The target was the dual-specificity RNA pseudouridine synthase RluF from Burkholderiales, or possibly one domain of it.

Target sequence: MTDDDTAIRLAKRVAELLCCSRREAELYIEGGWVQVDGRVVEEPPARVRSGQAVTVAPGARPQPIPPATLLWNHRAGDPIALPADGPQGGPQRVLRRQLAGQECVAPLERAASGLVVFTQDHRIGRRLVEEAALVEHEFNAEVRGRPSDAALRDLAMGARSLGCTACKASVSSHGDDVSGLRLAVKGWSGGLRAERWFRDAGLQLLALRRIRIGRIPLAGLEPGRWRFLAAHERF

Starting minibinder sequence: MDIQEQVEDALQELFIKLNNPNPTEEQAARALREVEEKLGISLTEEQRREVVRRAMEIMREYREELERRFGLYGGRRRR

Modelled complex:
């Protein structure tokens, strides 16, 4: 009969199935709640035939999906790119639309490690890029030898000369060959080559790790893994 | 900034611009031109080829490492 080969929009089929508006049906689809023949379909313009099974997951809600922000613990040496694996702390549902169009708004040099931020949210991009003077970044660094107080002051002055609004540097640990430093930098504007910055202060940088941006710490996130920024979290 | 530092800076910025663990050479070359504009530098054609070659090599090594760590690789699925 005529109805078994006719394709219609998935949103129409979902609206009929759930007795909801077409807009609500689109929200169910965009939210990843809808499967066609056992596969999730996220695109409302998709078409279905009468013989295909359309199901909606329990607990589905017809709500818009907000722009996503990703926190990545970059491993030193890796290129700056989105991780290929799922988020740490799964089983979070990850929608293709949440990964598409991500922009890196808090990059690191490939040789550095630690917190990197990608976002689809223009407000977070504005906060971390345009309003960078208001945001503090915290780093752990390792340097050769035992830095003098003068070298730490020169390091902080170097950061300010390169456009940061504030920089504090202190020794976190001393060793015979390697010392640990803690750095707090406000107004970080990316693109700074860390080895050169340290060298100009008379220091040999061995490792740099960003452990916090604003109020968001790296803690708990394993190297090479990523997670979503939670709805209550603010930089 | 000397020539070697310009090449290194370009490479680092190229990774940020690409934001893609499996770029094509064409994508990398196109992105590099935008990087040169951002940094205010002009690389020779030989230098551009070197930056792209190094980027592709590093990306390939990264994809191989992801395969070892997680059993993930994008290259085969992209064909």
């Amino acid at each position: 009969m005529t109805d078994d080969d006719t394709a219609i929009r998935l949103a129409k089929r979902v609206a009929e199935l759930l007795c909801c508006s077409r807009r609500e049906a689109e929200l169910y689809i965009e939210g990843g709640w809808v499967q066609v023949d056992g596969r999730v379909v996220e695109e409302p313009p998709a078409r279905v035939r009468s013989g295909q099974a359309v199901t909606v997951a329990p607990g589905a809600r017809p709500q818009p999906i907000p722009p996503a922000t990703l926190l990545w613990n970059h491993r030193a040496g890796d290129p700056i790119a989105l991780p290929a694996d799922g988020p740490q702390g799964g089983p979070q549902r990850v929608l293709r639309r949440q990964l598409a169009g991500q922009e890196c708004v808090a990059p690191l040099e490939r040789a550095a490690s630690g917190l990197v931020v990608f976002t689809q949210d223009h407000r977070i991009g504005r906060r971390l890029v345009e309003e960078a003077a208001l945001v503090e970044h915290e780093f752990n660094a390792e340097v050769r030898g035992r830095p003098s107080d003068a070298a730490l002051r020169d390091l902080a002055m170097g950061a300010r000369s390169l456009g940061c609004t504030a920089c504090k540097a202190s020794v976190s640990s001393h060793g015979d060959d390697v010392s640990g430093l803690r750095l707090a930098v406000k107004g970080w504007s990316g693109g700074l080559r860390a080895e050169r910055w340290f060298r100009d202060a008379g220091l040999q940088l061995l490792a740099l790790r960003r452990i916090r941006i604003g109020r968001i710490p790296l803690a708990g996130l394993e190297p090479g893994r990523w997670r979503f920024l939670a709805a209550h979290e603010r930089f | 900034m000397d020539i070697q530092e310009q090449v290194e800076d370009a490479l680092q910025e190229l990774f940020i611009k690409l934001n893609n663990p499996n770029p094509t050479e064409e994508q990398a070359a196109r992105a590099l031109r935008e990087v040169e504009e951002k940094l205010g530098i002009s690389l020779t054609e030989e230098q551009r080829r070197e930056v792209v070659r190094r980027a592709m090599e590093i990306m390939r090594e990264y994809r191989e490492e992801l395969e070892r760590r997680f059993g993930l690789y994008g290259g085969r699925r992209r064909r």

All structures and outcomes reported here were predicted by computer, and none was measured.

The first candidate carried P21→F, in a binder loop where the proline rested against A81 of the target. It ranked far lower than the starting design, which remained the parent. The phenylalanine variant could not be placed reliably on the target. Proline is compact and restricts the backbone, so a large aromatic ring may have crowded the site or loosened the loop.

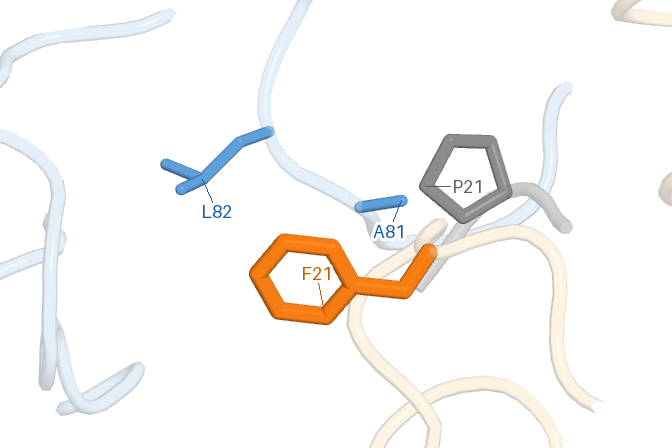
P21→F overlaid on the parent's pose near target A81 and L82, with the old side chain in gray, the new one in orange and target residues in blue. The close-ups each come from a single predicted structure, whose polar contacts are dashed; the text goes by what most predictions agree on, which may be fewer bonds.

F15→Y added a hydroxyl to a ring in the binder's first helix that lay against target P79 and R110. The replacement was predicted to be neutral and was not kept. Tyrosine retained both partners, although the salt bridges from binder E5 to target R199 and from binder E65 to target R75 disappeared. The site apparently accepted either aromatic ring.

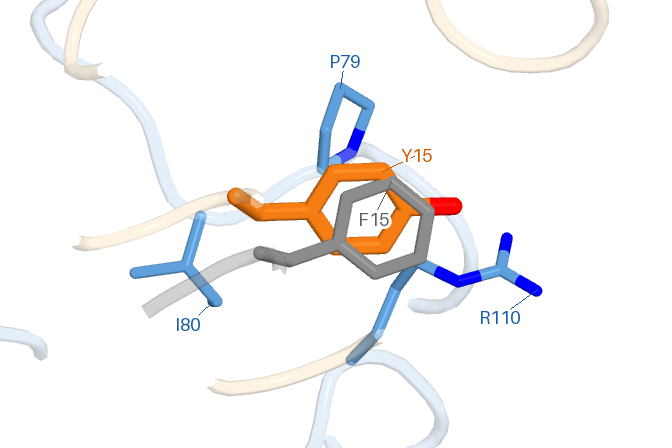
F15→Y beside target P79, I80 and R110.

F15→A reduced the same side chain, with its contacts to target P79 and R110, to a methyl group. This was predicted to be strongly deleterious, and the parent stood. No dependable binding arrangement emerged. Together with the tolerance of tyrosine, this suggested that the ring supplied essential packing against the proline and the long arginine side chain.

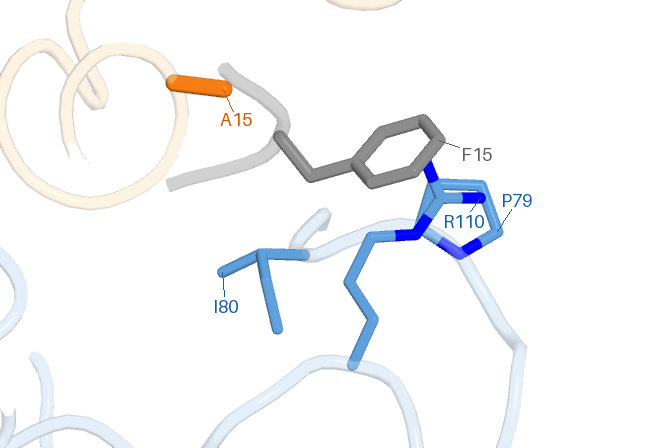
F15→A beside target P79, I80 and R110.

The next candidate combined E8→A + F15→A + N20→R. Binder E8 had no persistent partner, F15 lay against target P79 and R110, and N20, in the loop, grazed target A81. The combination ranked far below the parent and was discarded. Its position on the target was uncertain. Loss of the F15 ring was probably sufficient to explain this, leaving the effects of the other two replacements unknown.

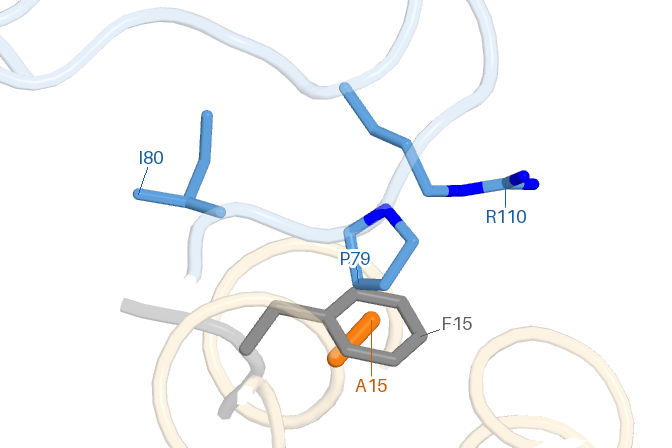
F15→A from the combined candidate, overlaid on the parent's pose near target P79, I80 and R110.

A10→L enlarged a residue of the first helix that made no sustained contact with the target. The candidate was predicted to bind better and became the parent. Leucine also stayed clear of the target, but binder E8 gained a salt bridge to target R110, while binder D9 lost its bridge to target R196. The larger hydrophobic side chain may have acted indirectly, by adjusting how the helix sat within the binder.

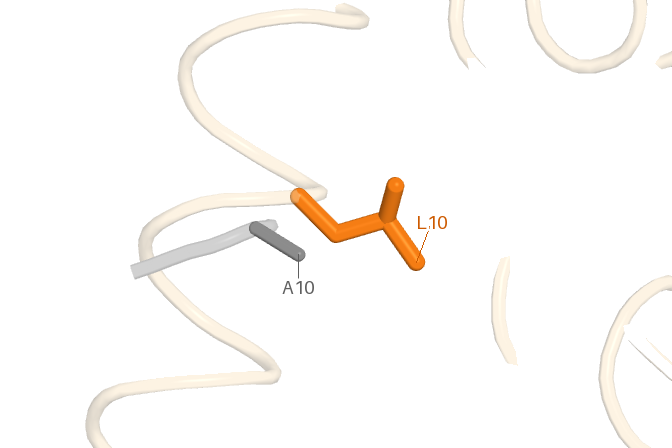
A10→L, with no target residue near enough to be shown.

In this parent, binder Q12 leaned on target E109 and hydrogen-bonded to the backbone of target L108 and R110. Q12→D left the ranking essentially unchanged and was not adopted. The aspartate gave up those contacts and formed a salt bridge with target R193, an exchange that seemed to be about even.

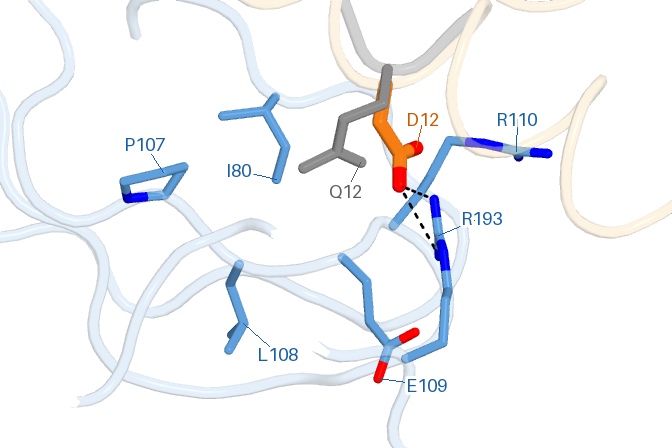
Q12→D among target residues including L108, E109, R110 and R193.

The same replacement reappeared in D9→E + Q12→D + F70→N. In the parent, binder D9 paired with target R193, Q12 engaged the target's L108–R110 stretch, and F70, in the third helix, lay against target R225. This candidate ranked higher, and all three replacements were carried forward. D12 now bridged to target R193, rested against E109 and R110, and hydrogen-bonded to the R110 backbone, despite the like charge of E109. Binder E9 only brushed target R193, N70 only brushed target D85, and the bridge from binder E65 to target R75 was lost. Since Q12→D alone had been neutral, the gain presumably required at least one of its companions, but this comparison could not say which.

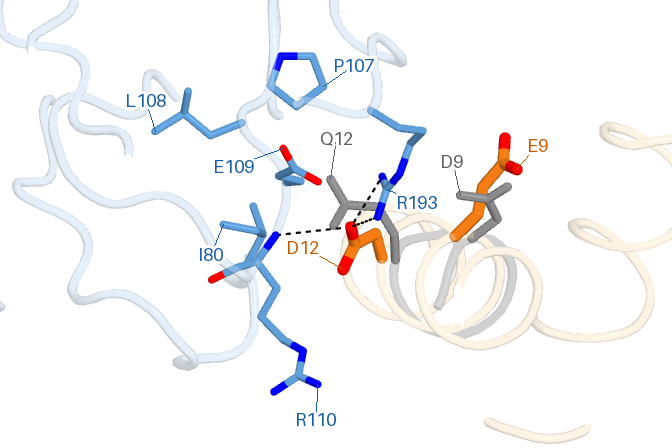
Q12→D and D9→E near target residues including E109, R110 and R193.

E9→D + D12→E + Y62→R swapped the lengths of the two acids near target R193 and removed a third-helix tyrosine that covered target D78 and P79. These replacements were predicted to destabilize the complex severely, and none was retained. The candidate had no well-defined placement. A longer acid at position 12 may have fitted poorly against the target's backbone, and arginine lacked the flat ring of tyrosine, but the contributions could not be separated.

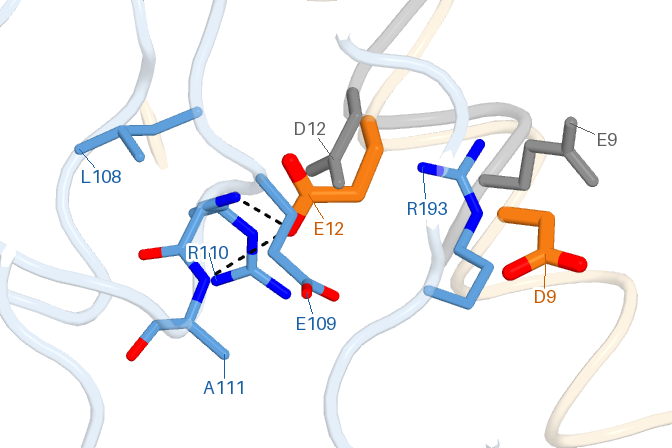
D12→E and E9→D near target residues including E109, R110 and R193.

R30→E reversed a charge in the binder's second helix, at a position without a regular partner on the target. The predicted effect was neutral, so the parent was unchanged. Glutamate likewise found no partner, consistent with a position lying outside the interface.

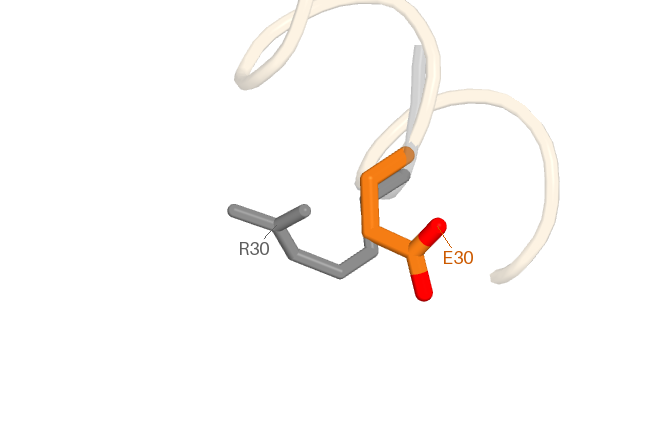
R30→E, with no target residue within drawing range.

E9→D was then made alone, shortening the binder glutamate that skimmed target R193. It was expected to reduce affinity, and E9 was kept. The aspartate formed a salt bridge with R193, yet binder D12 lost its packing against target E109 and its hydrogen bond to the R110 backbone. The two aspartates may have competed for one arginine, drawing D12 out of place. This supported a role for E9 in the earlier gain and showed that a new salt bridge need not improve a design.

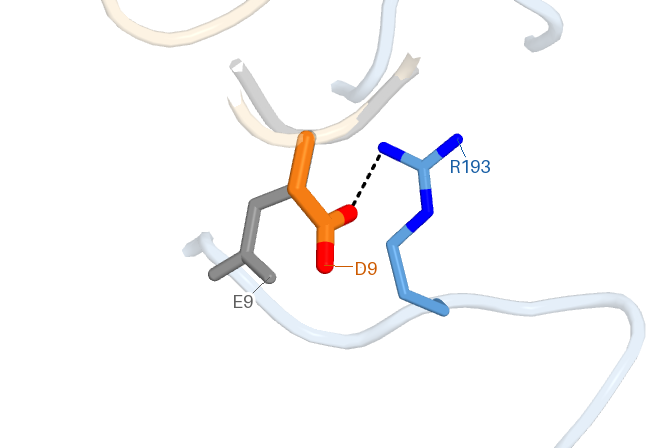
E9→D beside target R193.

F15→A + I58→L + Y62→Q altered a group of binder residues that all met target P79, with F15 also reaching R110 and Y62 reaching D78. The candidate was predicted to bind far worse and was set aside. It could not be positioned with confidence. Because F15→A had been so damaging alone, little could be inferred about the two third-helix replacements.

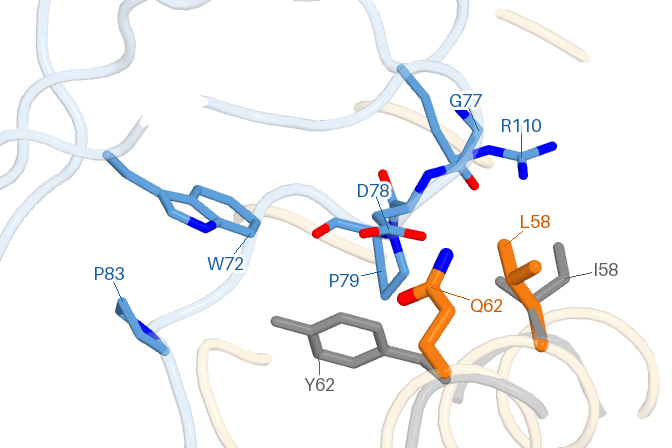
Y62→Q and I58→L overlaid on the parent's pose near target residues including D78, P79 and R110.

Q27→E introduced a negative charge at another second-helix position that did not consistently touch the target. This candidate ranked level with the parent and did not displace it. The glutamate remained away from the interface, which probably explained why the charge mattered so little.

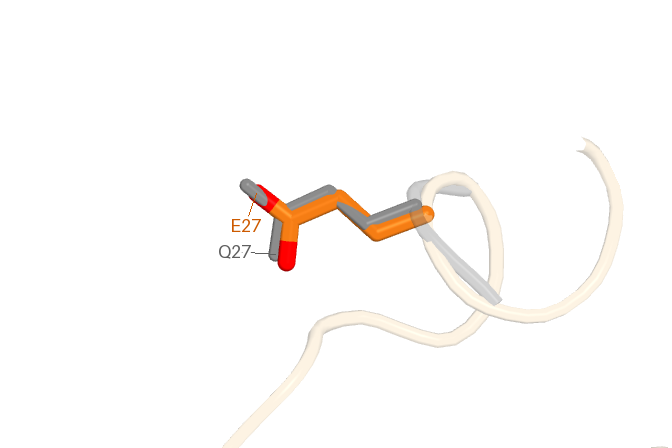
Q27→E, shown without target residues because none lay close enough.

R69→F replaced an arginine in the binder's third helix that sat near the like-charged R75 of the target. The replacement was predicted to be highly deleterious, and the arginine stayed. Phenylalanine made no lasting contact, the binder shifted on the target, and binder P21 came away from target A84. Removing an apparent repulsion thus brought no net benefit. The position may have needed a flexible, polar side chain, although the contacts did not establish why.

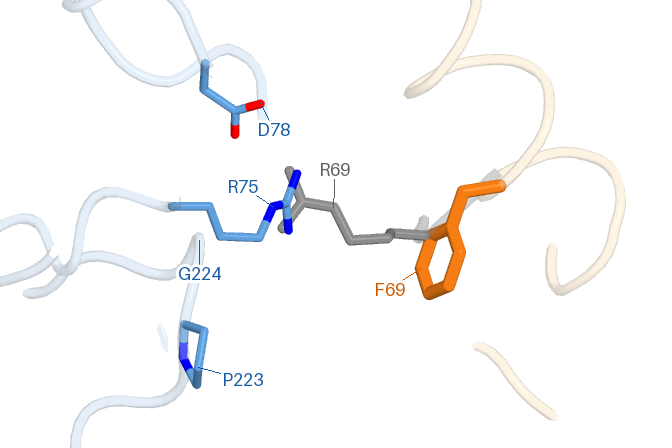
R69→F near target R75, D78, P223 and G224.

P23→A changed a binder loop residue that had no stable contact with the target. It was expected to enhance affinity, and this candidate became the parent. Alanine itself remained out of contact, but the third helix engaged differently. Binder I58 reached target R110, Y62 hydrogen-bonded to the backbone of target A84, and E65 settled against target R75, while M59 left target P79. Releasing the proline's constraint on the loop may have let the helices seat more favorably.

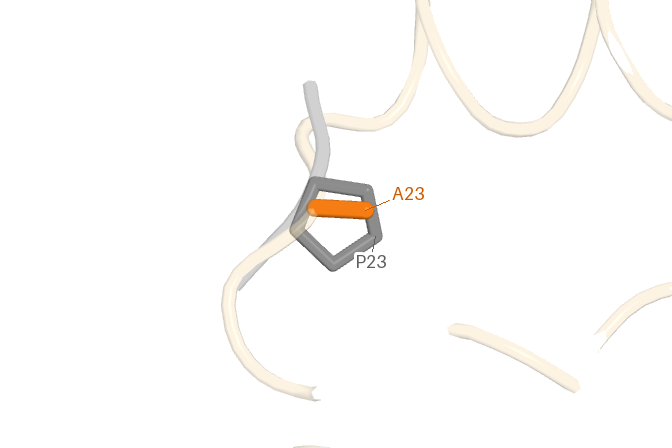
P23→A, with no target residue close enough to appear.

L66→Y placed a larger, more polar side chain in the third helix, where leucine nestled against target A84 and D85. The candidate ranked much lower and was not carried forward. Tyrosine kept only the D85 contact. Further away, binder I16 lost its backbone hydrogen bond with target I80, and binder P21 separated from target L82 and A84. The ring was probably too bulky for this spot and disturbed the fit along the target's loop.

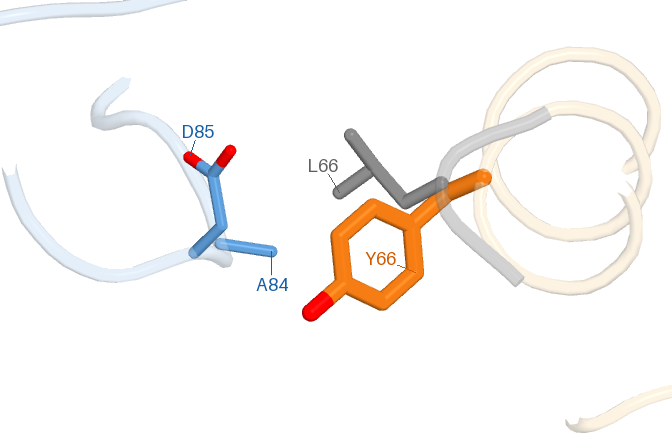
L66→Y beside target A84 and D85.

Another candidate combined E8→M + I58→T + Y62→W. Binder E8 had formed a salt bridge with target R110, and I58 had lain against P79 and R110. Binder Y62 had contacted target W72, D78, P79 and A84, hydrogen-bonding to the A84 backbone. The set was predicted to destabilize the complex greatly, so the parent was retained. No trustworthy pose was obtained. The loss of a charge, a smaller and more polar residue at 58, and a larger ring without the hydroxyl at 62 were all plausible causes.

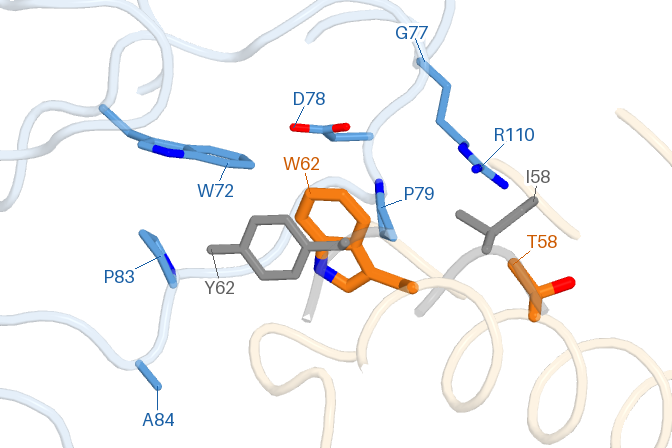
Y62→W and I58→T near target residues including W72, D78, P79, A84 and R110.

Y62→K changed only the tyrosine that spanned target W72, D78, P79 and A84. This candidate was predicted to bind much worse and was dropped. Lysine stayed against D78 and P79 and formed a salt bridge with D78, but it lost W72 and A84 and approached the like-charged target R75. Binder E65 left R75 and came near the acidic D78, while binder I16 lost its backbone bond to target I80 and P21 its contact with A84. An ion pair apparently could not substitute for the broad ring and hydroxyl of tyrosine. This agreed with the poor ranking of the combinations that had altered Y62.

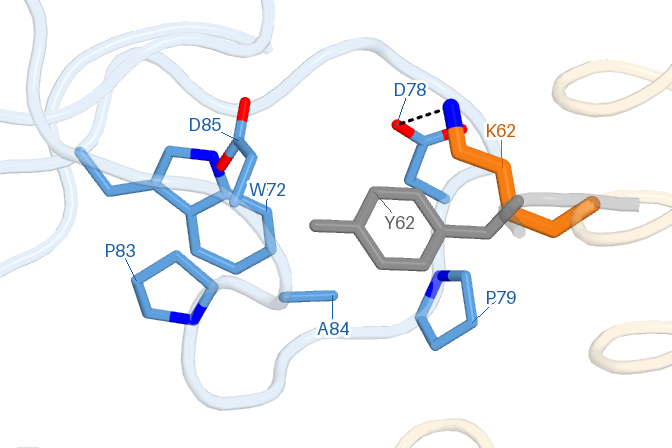
Y62→K among target residues including W72, D78, P79 and A84.

N19→H altered a binder loop asparagine that hydrogen-bonded to the backbone of target L82 and Q102 and touched F118. The candidate ranked lower, and asparagine was kept. Histidine preserved the Q102 bond, lay against target I80, L82 and F118, and bonded to L82 through its own backbone. Binder E9 also gained contact with target R193, and P21 moved from target A84 to A81. However, the hydrogen bonds from binder I16 to target I80 and from Y62 to target A84 were lost. The larger ring seemed to win local packing at the expense of its neighbors' fit.

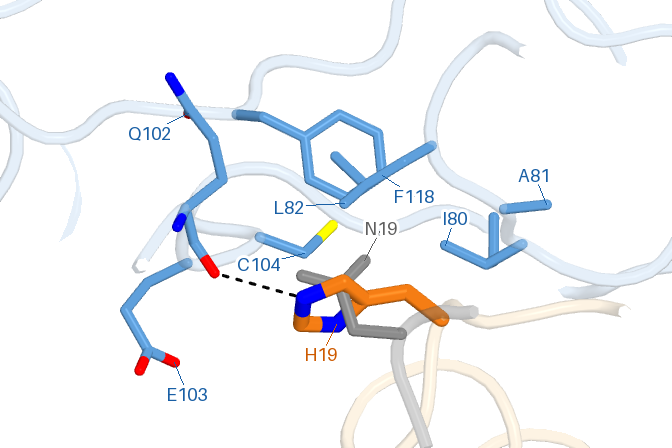
N19→H among target residues including I80, L82, Q102 and F118.

The best design overall was the parent that arose from P23→A. It carried D9→E + A10→L + Q12→D + P23→A + F70→N, ranked far higher than the starting design, and had a confidently predicted interface.

Final sequence: MDIQEQVEELLDELFIKLNNPNATEEQAARALREVEEKLGISLTEEQRREVVRRAMEIMREYREELERRNGLYGGRRRR

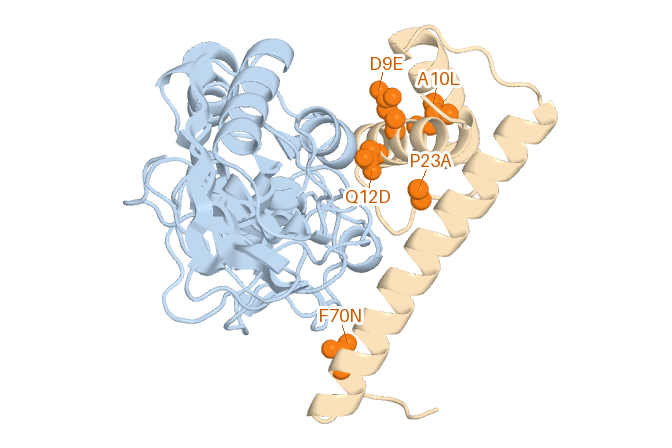
The whole final complex, with the target in pale blue, the binder in pale orange and side chains that differ from the start as orange spheres.

Taken together, the predictions favored a binder that gripped the target's D78–D85 loop with its first and third helices. The preferred residues were an aromatic ring at binder position 15, either phenylalanine or tyrosine, against target P79 and R110, and a tyrosine at 62 reaching target W72, D78, P79 and A84. Aliphatic side chains completed this surface, with binder I16 at target I80 and P107, I58 at P79 and R110, and L66 at A84 and D85. In the binder's loop, the compact N19 and P21 fared better than the larger replacements tried.

Around this core, the favored design met target arginines with acids, pairing binder E5 with R199, E8 with R110, D12 with R193 and E65 with R75. Glutamate was preferable to aspartate at position 9 when D12 was present. Binder R69, which in the final complex bridged to target D85 and lay against R225, was better retained despite the positive charges nearby. Away from the interface, L10 and A23 were predicted to be beneficial, whereas charge changes at 27 and 30 were neutral. The predictions argued against removing the ring at 15 or 62, placing bulky rings at 19, 21, 66 or 69, and gaining a salt bridge at the cost of packing and backbone hydrogen bonds.